# A nanobody against a response regulatory domain

We start with a nanobody of 117 residues that lays its three CDR loops, and a little framework, against a surface of strands, loops and helix. Its target is a response regulatory domain-containing protein from Alphaproteobacteria.

Target sequence: MSPDPVERAPTDRRHKIIMAVDDQAETLLLIQSFVESAGYAFIGARRGREAVTLTDRMVPRLILLDVQMPLIDGFETCRLLRTNPALKSVPIAFLTARKTAEDVTQGLSAGGNDFIVKPFDPDKLLERIDYWVNRRSR

Starting nanobody: QVQLVESGGGLVQAGDSLRLSCAASGRTSSTQIYGWFRQAPGKERERVASILGSGSATDYADSVKGRFTISRDNAKRTLYLQMNTLKPEDTAVYYCAAFAPLEGDYWGQGTQVTVSS

The two are predicted to dock like this:
Amino acid sequence: MSPDPVERAPTDRRHKIIMAVDDQAETLLLIQSFVESAGYAFIGARRGREAVTLTDRMVPRLILLDVQMPLIDGFETCRLLRTNPALKSVPIAFLTARKTAEDVTQGLSAGGNDFIVKPFDPDKLLERIDYWVNRRSR
Amino acid sequence: QVQLVESGGGLVQAGDSLRLSCAASGRTSSTQIYGWFRQAPGKERERVASILGSGSATDYADSVKGRFTISRDNAKRTLYLQMNTLKPEDTAVYYCAAFAPLEGDYWGQGTQVTVSS
């Protein structure tokens, strides 16, 4: 018997905020469409510094963070985010065109939790989002 | 642009309730977050509560969880902060704010809340 998604209690996605940080507006709009149609709330940022500022104002349940961004990149952004105590246990999943061993080492060192390869399969992206959003930390 | 005007502050006793209002005028679809912040004398401004512009999610500082409720009446363009079980530590100037990351931050002038022991 395969998974029974219809008969499991629905994931409670209401009021859970997914933040995406990506310098490409098209990517943000796409992620927004995926997560909102699945019932999540959404915040978007187009720069690492904007993400830092927004998280001071509202704490997301999960951050999807593009690695390659101008000014400060995703790894540096992640380090900055982790200096905020309110974000200590918030999962951060990097978005990357490829997942090299060096990128994984760098991302884990910066305090990241996961890597998701672009371009996204919508169903797989939502599975990773659901996993992190529902994971109990401490 | 967004203009914000707070009202409803005052002097109350510990244990009392108070509701702050913030009338928003002007509108921008780029506003992602509305919030209430407070600043006590000699302290930095701190976040109290936030709500998405859509109204779909809220967030609270730990010190006010379970006592304060942020809400928004879209028809009246009004942001509220319901403050229950007030403590002297809640004494501060309370500010309403609207955040549009690429356009800037908008702040009200503040309303004083004083909670006597």

Every structure and binding effect here is inferred by computation, and none has been observed. Numbering runs sequentially along each chain and follows no antibody scheme.

The binder's Ile33, Ser50, Leu52 and Asp59 gather around target Met58. Nearby, target Arg57 touches binder Arg47 and Phe99 and forms a salt bridge with binder Asp105. In CDR2, Ala57 rests against the target's His15 and Ile17. We compare each variant with the parent sequence, meaning the best design so far.

## Ala57→Leu

With leucine at binder position 57, predicted affinity falls. It touches target His15 and Ile17 just as alanine does, but binder Ile33 and Ser50 lose their packing against target Met58. The larger side chain may be accommodated at its neighbours' expense.

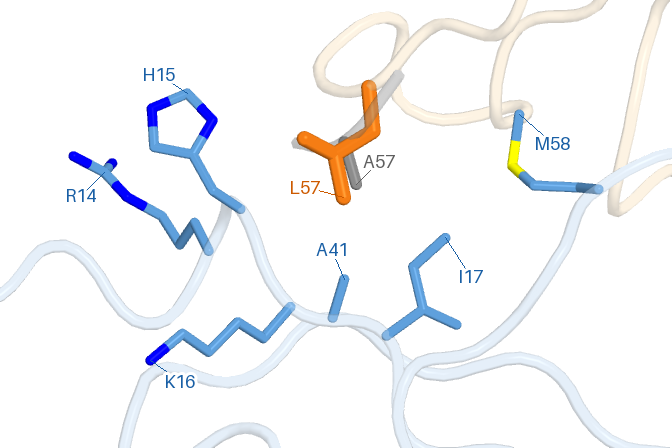
Ala57→Leu beside target His15, Ile17 and Met58, with the old side chain gray, the new one orange and target residues blue. In every panel, a dashed line is a polar contact in that particular model; only those that persist from model to model count as bonds in the text.

## Ser50→Tyr and Pro101→Arg

Together, Ser50→Tyr and Pro101→Arg leave predicted affinity about level. Tyrosine moves a hydrogen bond from the backbone of target Arg57 to that of Val59. In CDR3, arginine replaces proline's packing with a salt bridge to target Glu50 and a hydrogen bond to the Gly44 backbone. Binder Leu52 meanwhile leaves target Ile43 and Met58, so gains and losses may cancel.

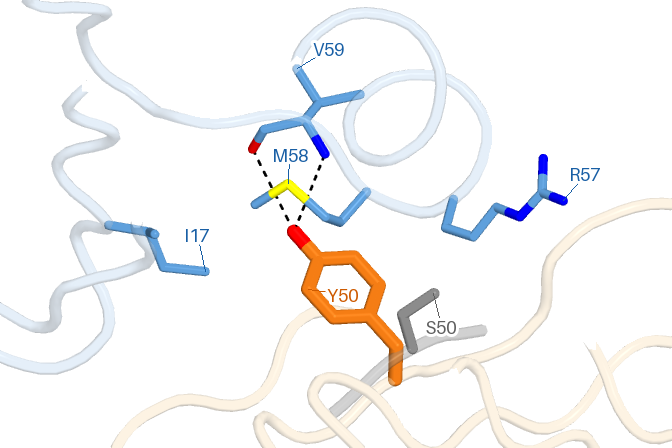
Ser50→Tyr with target Ile17, Arg57, Met58 and Val59.

## Ser50→Asn and Phe99→Met

Pairing Ser50→Asn with Phe99→Met is expected neither to help nor to hurt. Asparagine lies against target Arg57 and Met58 but lacks serine's hydrogen bond. The flexible methionine keeps contact with target Arg57 and also reaches Leu54, perhaps compensating.

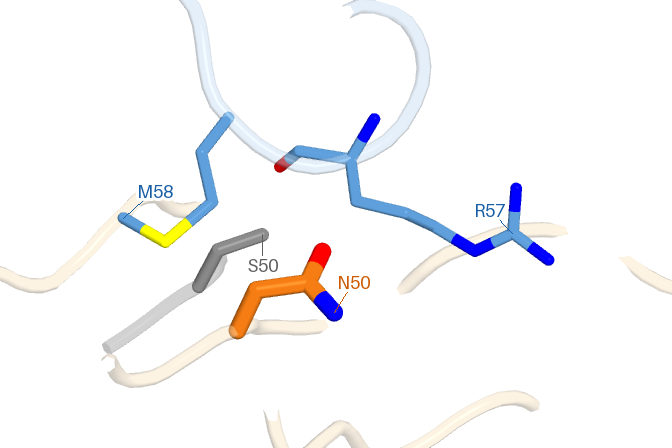
Ser50→Asn beside target Arg57 and Met58.

## Asp59→Ser

Asp59→Ser, in CDR2, is predicted to weaken binding. Aspartate rests on target Met58 and hydrogen-bonds to the Val59 backbone, whereas serine only grazes Met58. It is probably too short to do the same work.

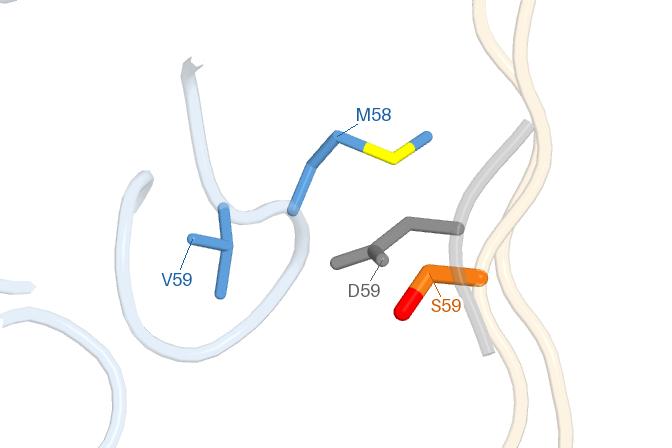
Asp59→Ser beside target Met58 and Val59.

## Gln32→His and Ala57→Phe

The modelled interface deteriorates sharply with Gln32→His and Ala57→Phe. In the parent sequence, Gln32 in CDR1 hydrogen-bonds to the backbone of target Gly44, and Ala57 meets target His15 and Ile17. The variant cannot be placed reliably. Crowding by the phenyl ring is plausible, but either change could be responsible.

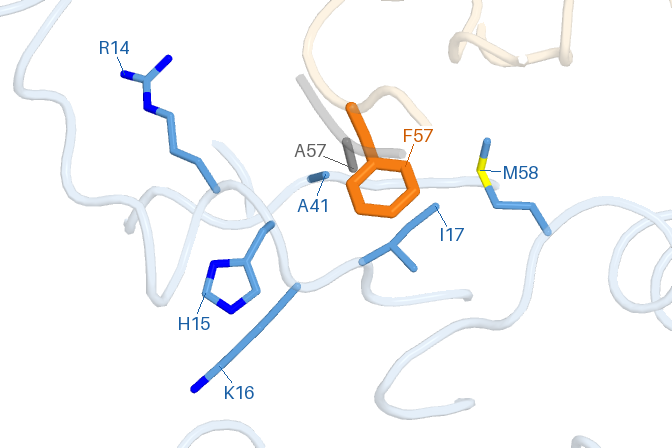
Ala57→Phe among target His15, Ile17, Ala41 and Met58.

## Ser56→Leu

Predicted affinity holds steady with Ser56→Leu. This CDR2 residue hydrogen-bonds to target His15 through its own backbone, so the bond can survive a new side chain. Leucine adds a contact with target Ala41, to no evident benefit.

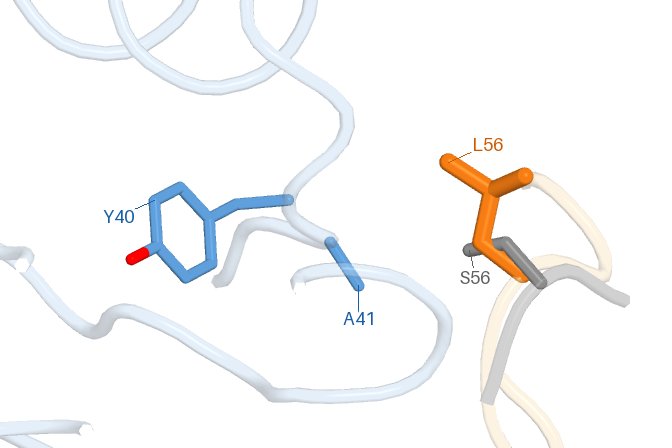
Ser56→Leu near target Tyr40 and Ala41.

## Ser50→Tyr

On its own, Ser50→Tyr makes little difference to predicted binding. The ring stays against target Met58, and the hydrogen bond again moves from the backbone of Arg57 to that of Val59. Binder Leu52 again loses target Ile43 and Met58, while binder Ile33 gains target Ile43 and Leu54. It looks like an even trade.

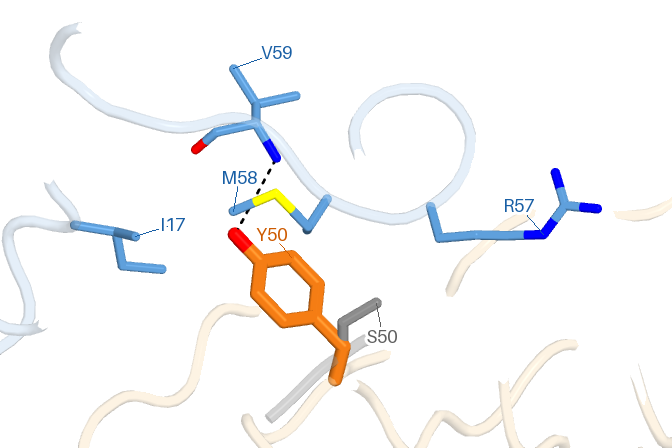
Ser50→Tyr amid target Ile17, Arg57, Met58 and Val59.

## Asp105→Pro

Asp105→Pro is expected to hurt badly. It removes the CDR3 carboxylate that pairs with target Arg57, and no dependable binding arrangement emerges. That suggests the salt bridge matters, although proline also restricts the backbone and could distort the loop.

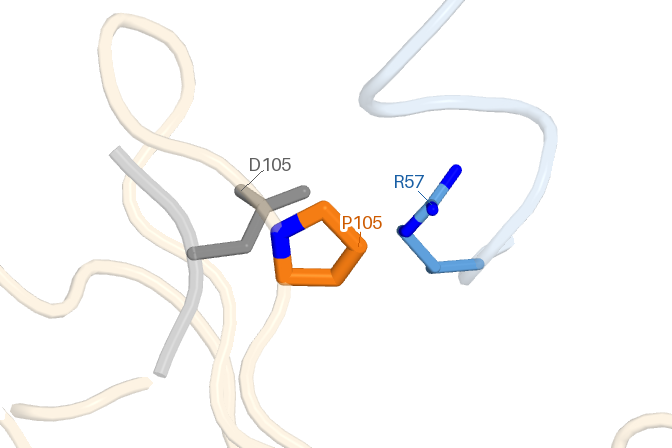
Asp105→Pro with target Arg57.

## Phe99→His

With Phe99→His, predicted affinity rises. Phenylalanine leans on target Arg57, whereas histidine lies against Glu50 and Leu54 and hydrogen-bonds to Glu50. A polar ring plausibly suits that acidic neighbour. In the binder's framework, Phe37 now reaches target Arg57, and Arg47 bonds to the backbone of target Asp56. This variant becomes the parent sequence.

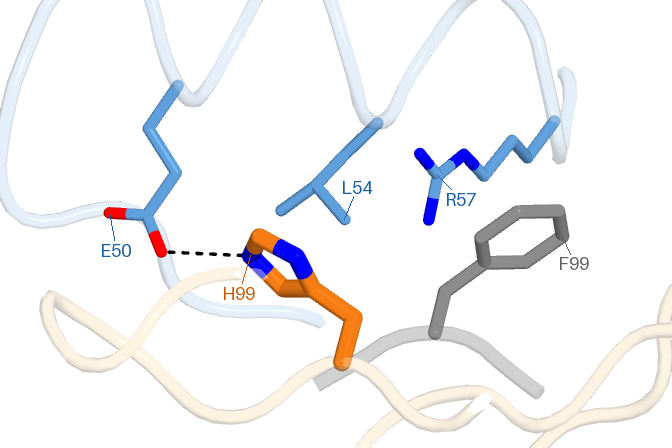
Phe99→His with target Glu50, Leu54 and Arg57.

## Leu52→Phe and Leu102→His

Predicted affinity is far lower after Leu52→Phe and Leu102→His. In the parent sequence, Leu52 sits in a hydrophobic patch of target Ile17, Ile43 and Met58, while Leu102 touches target Arg46 and Arg47 and bonds through its backbone to Glu50. Either ring might fit poorly, but without a trustworthy placement we cannot say which.

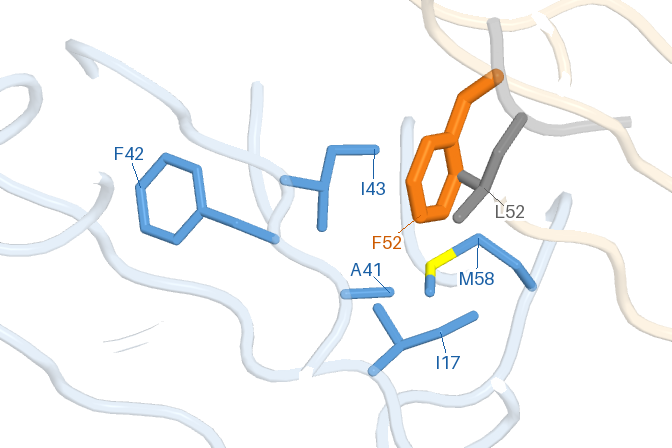
Leu52→Phe among target Ile17, Ile43 and Met58.

## His99→Leu and Pro101→Asp

Combining His99→Leu with Pro101→Asp is predicted to weaken binding. Leucine touches target Arg57 and cannot make histidine's hydrogen bond to Glu50. Proline only brushes the target, and aspartate finds no stable partner. Its charge may also be unwelcome near target Glu50, though the effects are not separated here.

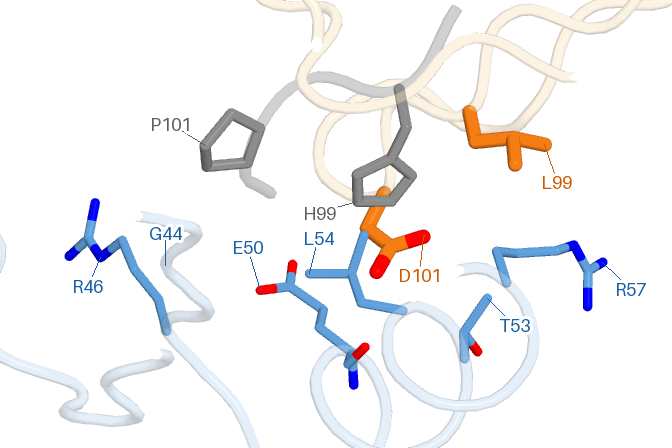
His99→Leu and Pro101→Asp near target Arg46, Glu50, Leu54 and Arg57.

## Ile51→Thr and Asp59→Lys

With Ile51→Thr and Asp59→Lys, both in CDR2, predicted affinity falls steeply. In this parent sequence, Ile51 only skims target Met58, and Asp59 only skims Arg57, Met58 and Val59. Such light contacts do not explain the drop, and the variant's placement is uncertain. Repulsion between lysine and target Arg57 is one possibility.

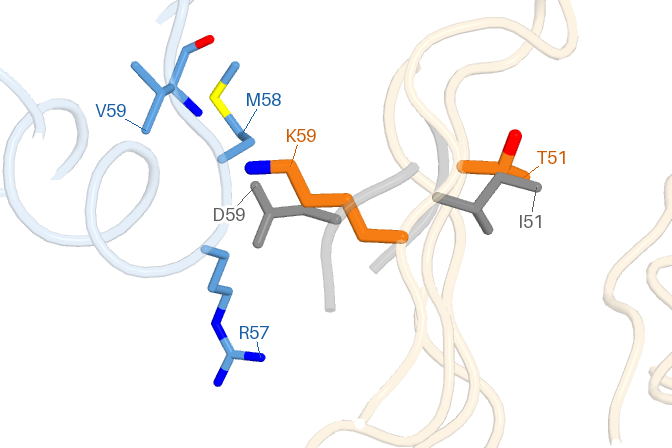
Asp59→Lys and Ile51→Thr beside target Arg57, Met58 and Val59.

## His99→Ile

The modelled interface deteriorates with His99→Ile. Like leucine, isoleucine settles against target Arg57 and gives up the hydrogen bond to Glu50, while binder Arg47 loses its bond to target Asp56. Aliphatic packing apparently does not replace what histidine provides.

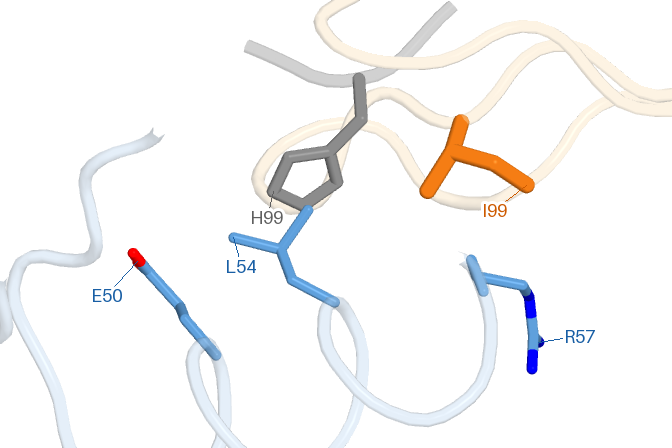
His99→Ile with target Glu50, Leu54 and Arg57.

## Ser50→Gly and Ala57→Val

Ser50→Gly with Ala57→Val is expected to hurt greatly. Glycine lacks the hydroxyl that bonds to the backbone of target Arg57. Valine reaches beyond target Ile17 to His15 and Met58, yet binder Leu52 loses target Ile43. The missing bond, the added bulk or both could be at fault.

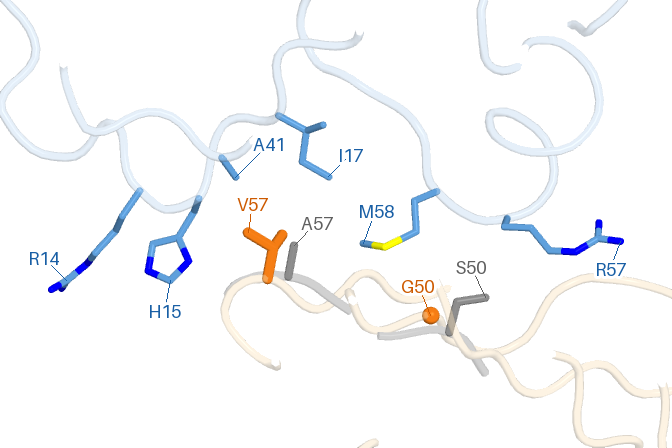
Ala57→Val and Ser50→Gly with target His15, Ile17, Arg57 and Met58.

## Asp59→Ile

Predicted affinity is lower with Asp59→Ile. Isoleucine sits more firmly against target Met58 than aspartate does here, but binder Arg47 and Ser50 lose their packing with target Arg57, and binder Leu52 leaves target Ile43. A local gain seems to unsettle the wider fit.

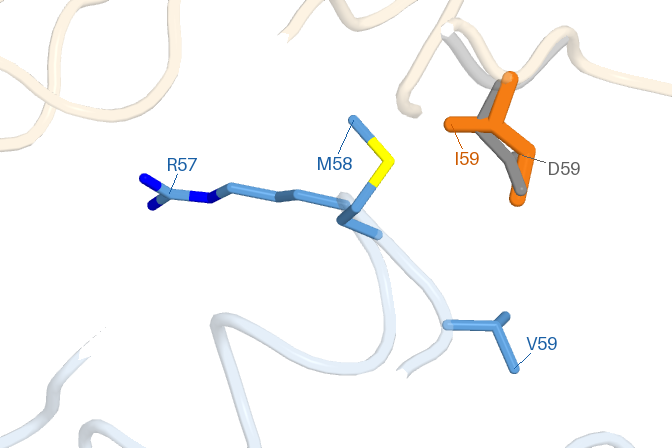
Asp59→Ile beside target Arg57, Met58 and Val59.

## Ala57→Thr

Ala57→Thr leaves predicted affinity essentially unchanged. Threonine keeps the contact with target Ile17 and adds a hydrogen bond to the backbone of Arg14. That bond may pay for the extra bulk.

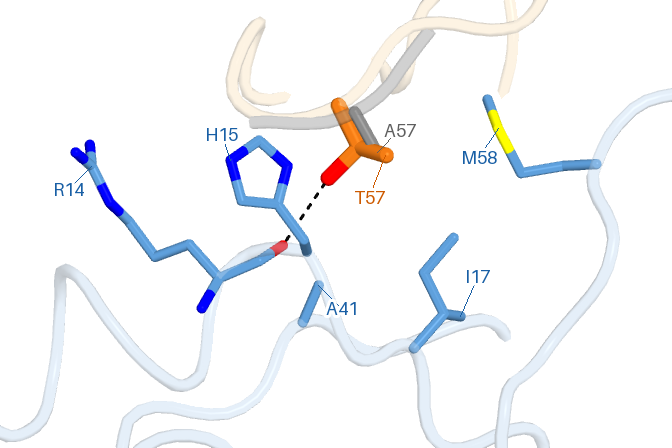
Ala57→Thr near target Arg14, His15 and Ile17.

## Ala57→Gly and His99→Phe

With Ala57→Gly and His99→Phe, the modelled interface improves greatly. Glycine only grazes target Ile17, where alanine rests against it, and phenylalanine returns to target Arg57. The nanobody shifts: its Thr58 makes a backbone-to-backbone hydrogen bond with target His15, its Ile33 reaches target Arg57, and its Arg47 meets target Val59. Hydrogen bonds to target Gly44 and Asp56 are given up.

Removing a methyl group may let the CDR2 backbone approach more closely, or glycine's flexibility may allow a better conformation. Both changes pass into the parent sequence.

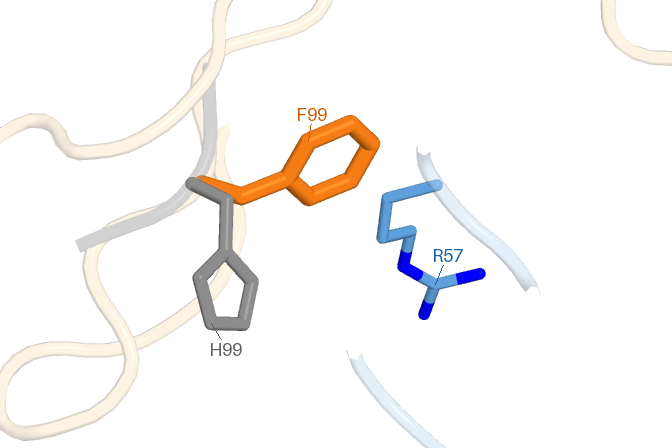
His99→Phe beside target Arg57, with the old binder laid onto the new pose.

## Ile33→Thr and Asp105→Thr

Ile33→Thr and Asp105→Thr together are predicted to weaken binding severely. In the parent sequence, Ile33 spans target Ile43, Arg57 and Met58, and Asp105 pairs with Arg57. Threonine offers less hydrophobic surface at the first site and no charge at the second. No reliable complex emerges, so we cannot divide the blame.

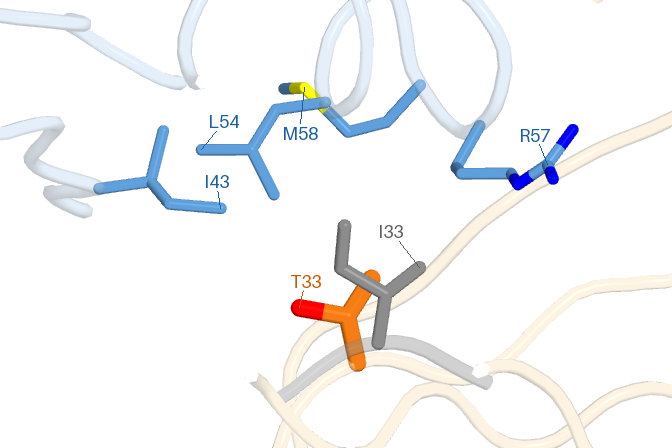
Ile33→Thr near target Ile43, Leu54, Arg57 and Met58, with the variant laid onto the earlier design's pose.

## What this target wants from a binder

The best design overall is the variant made by Ala57→Gly and His99→Phe.

Final nanobody: QVQLVESGGGLVQAGDSLRLSCAASGRTSSTQIYGWFRQAPGKERERVASILGSGSGTDYADSVKGRFTISRDNAKRTLYLQMNTLKPEDTAVYYCAAFAPLEGDYWGQGTQVTVSS

Because Phe99 restores the original residue, this design differs from the start only by Ala57→Gly. That isolates glycine as the source of its far higher predicted affinity over the starting nanobody. Its interface is modelled with confidence.

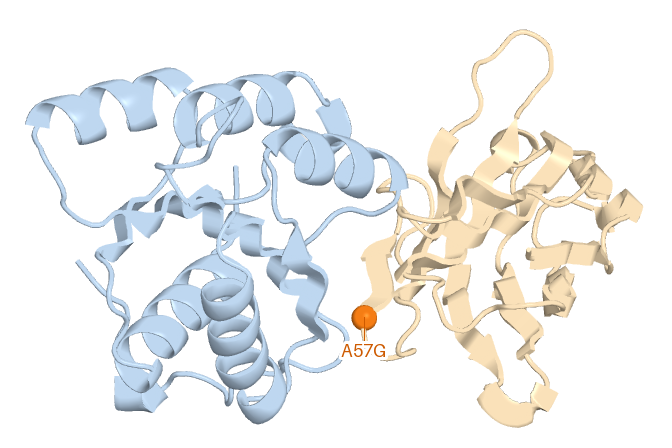
The whole final complex, with the target pale blue, the binder pale orange and the site of Ala57→Gly marked by orange spheres.

The predictions favor a binder whose Ile33 and Leu52 cover the hydrophobic patch of target Ile17, Ile43 and Met58, and whose Phe99 and acidic Asp105 engage target Arg57. They also favor CDR2 hydrogen bonds to the target's main chain, from binder Ser50, Thr58 and Asp59 to target Arg57, His15 and Val59 respectively. Binder position 57 does best with no side chain and tolerates threonine, while positions 50 and 56 accept some variety. At position 99, histidine outperforms phenylalanine and isoleucine alongside binder Ala57, but is untested with Gly57.

The predictions discourage larger hydrophobic residues at binder position 57 and the replacement of Asp59 or Asp105, although some of that evidence comes from paired changes. Above all, they favor leaving CDR2 room to pair its backbone with the target's.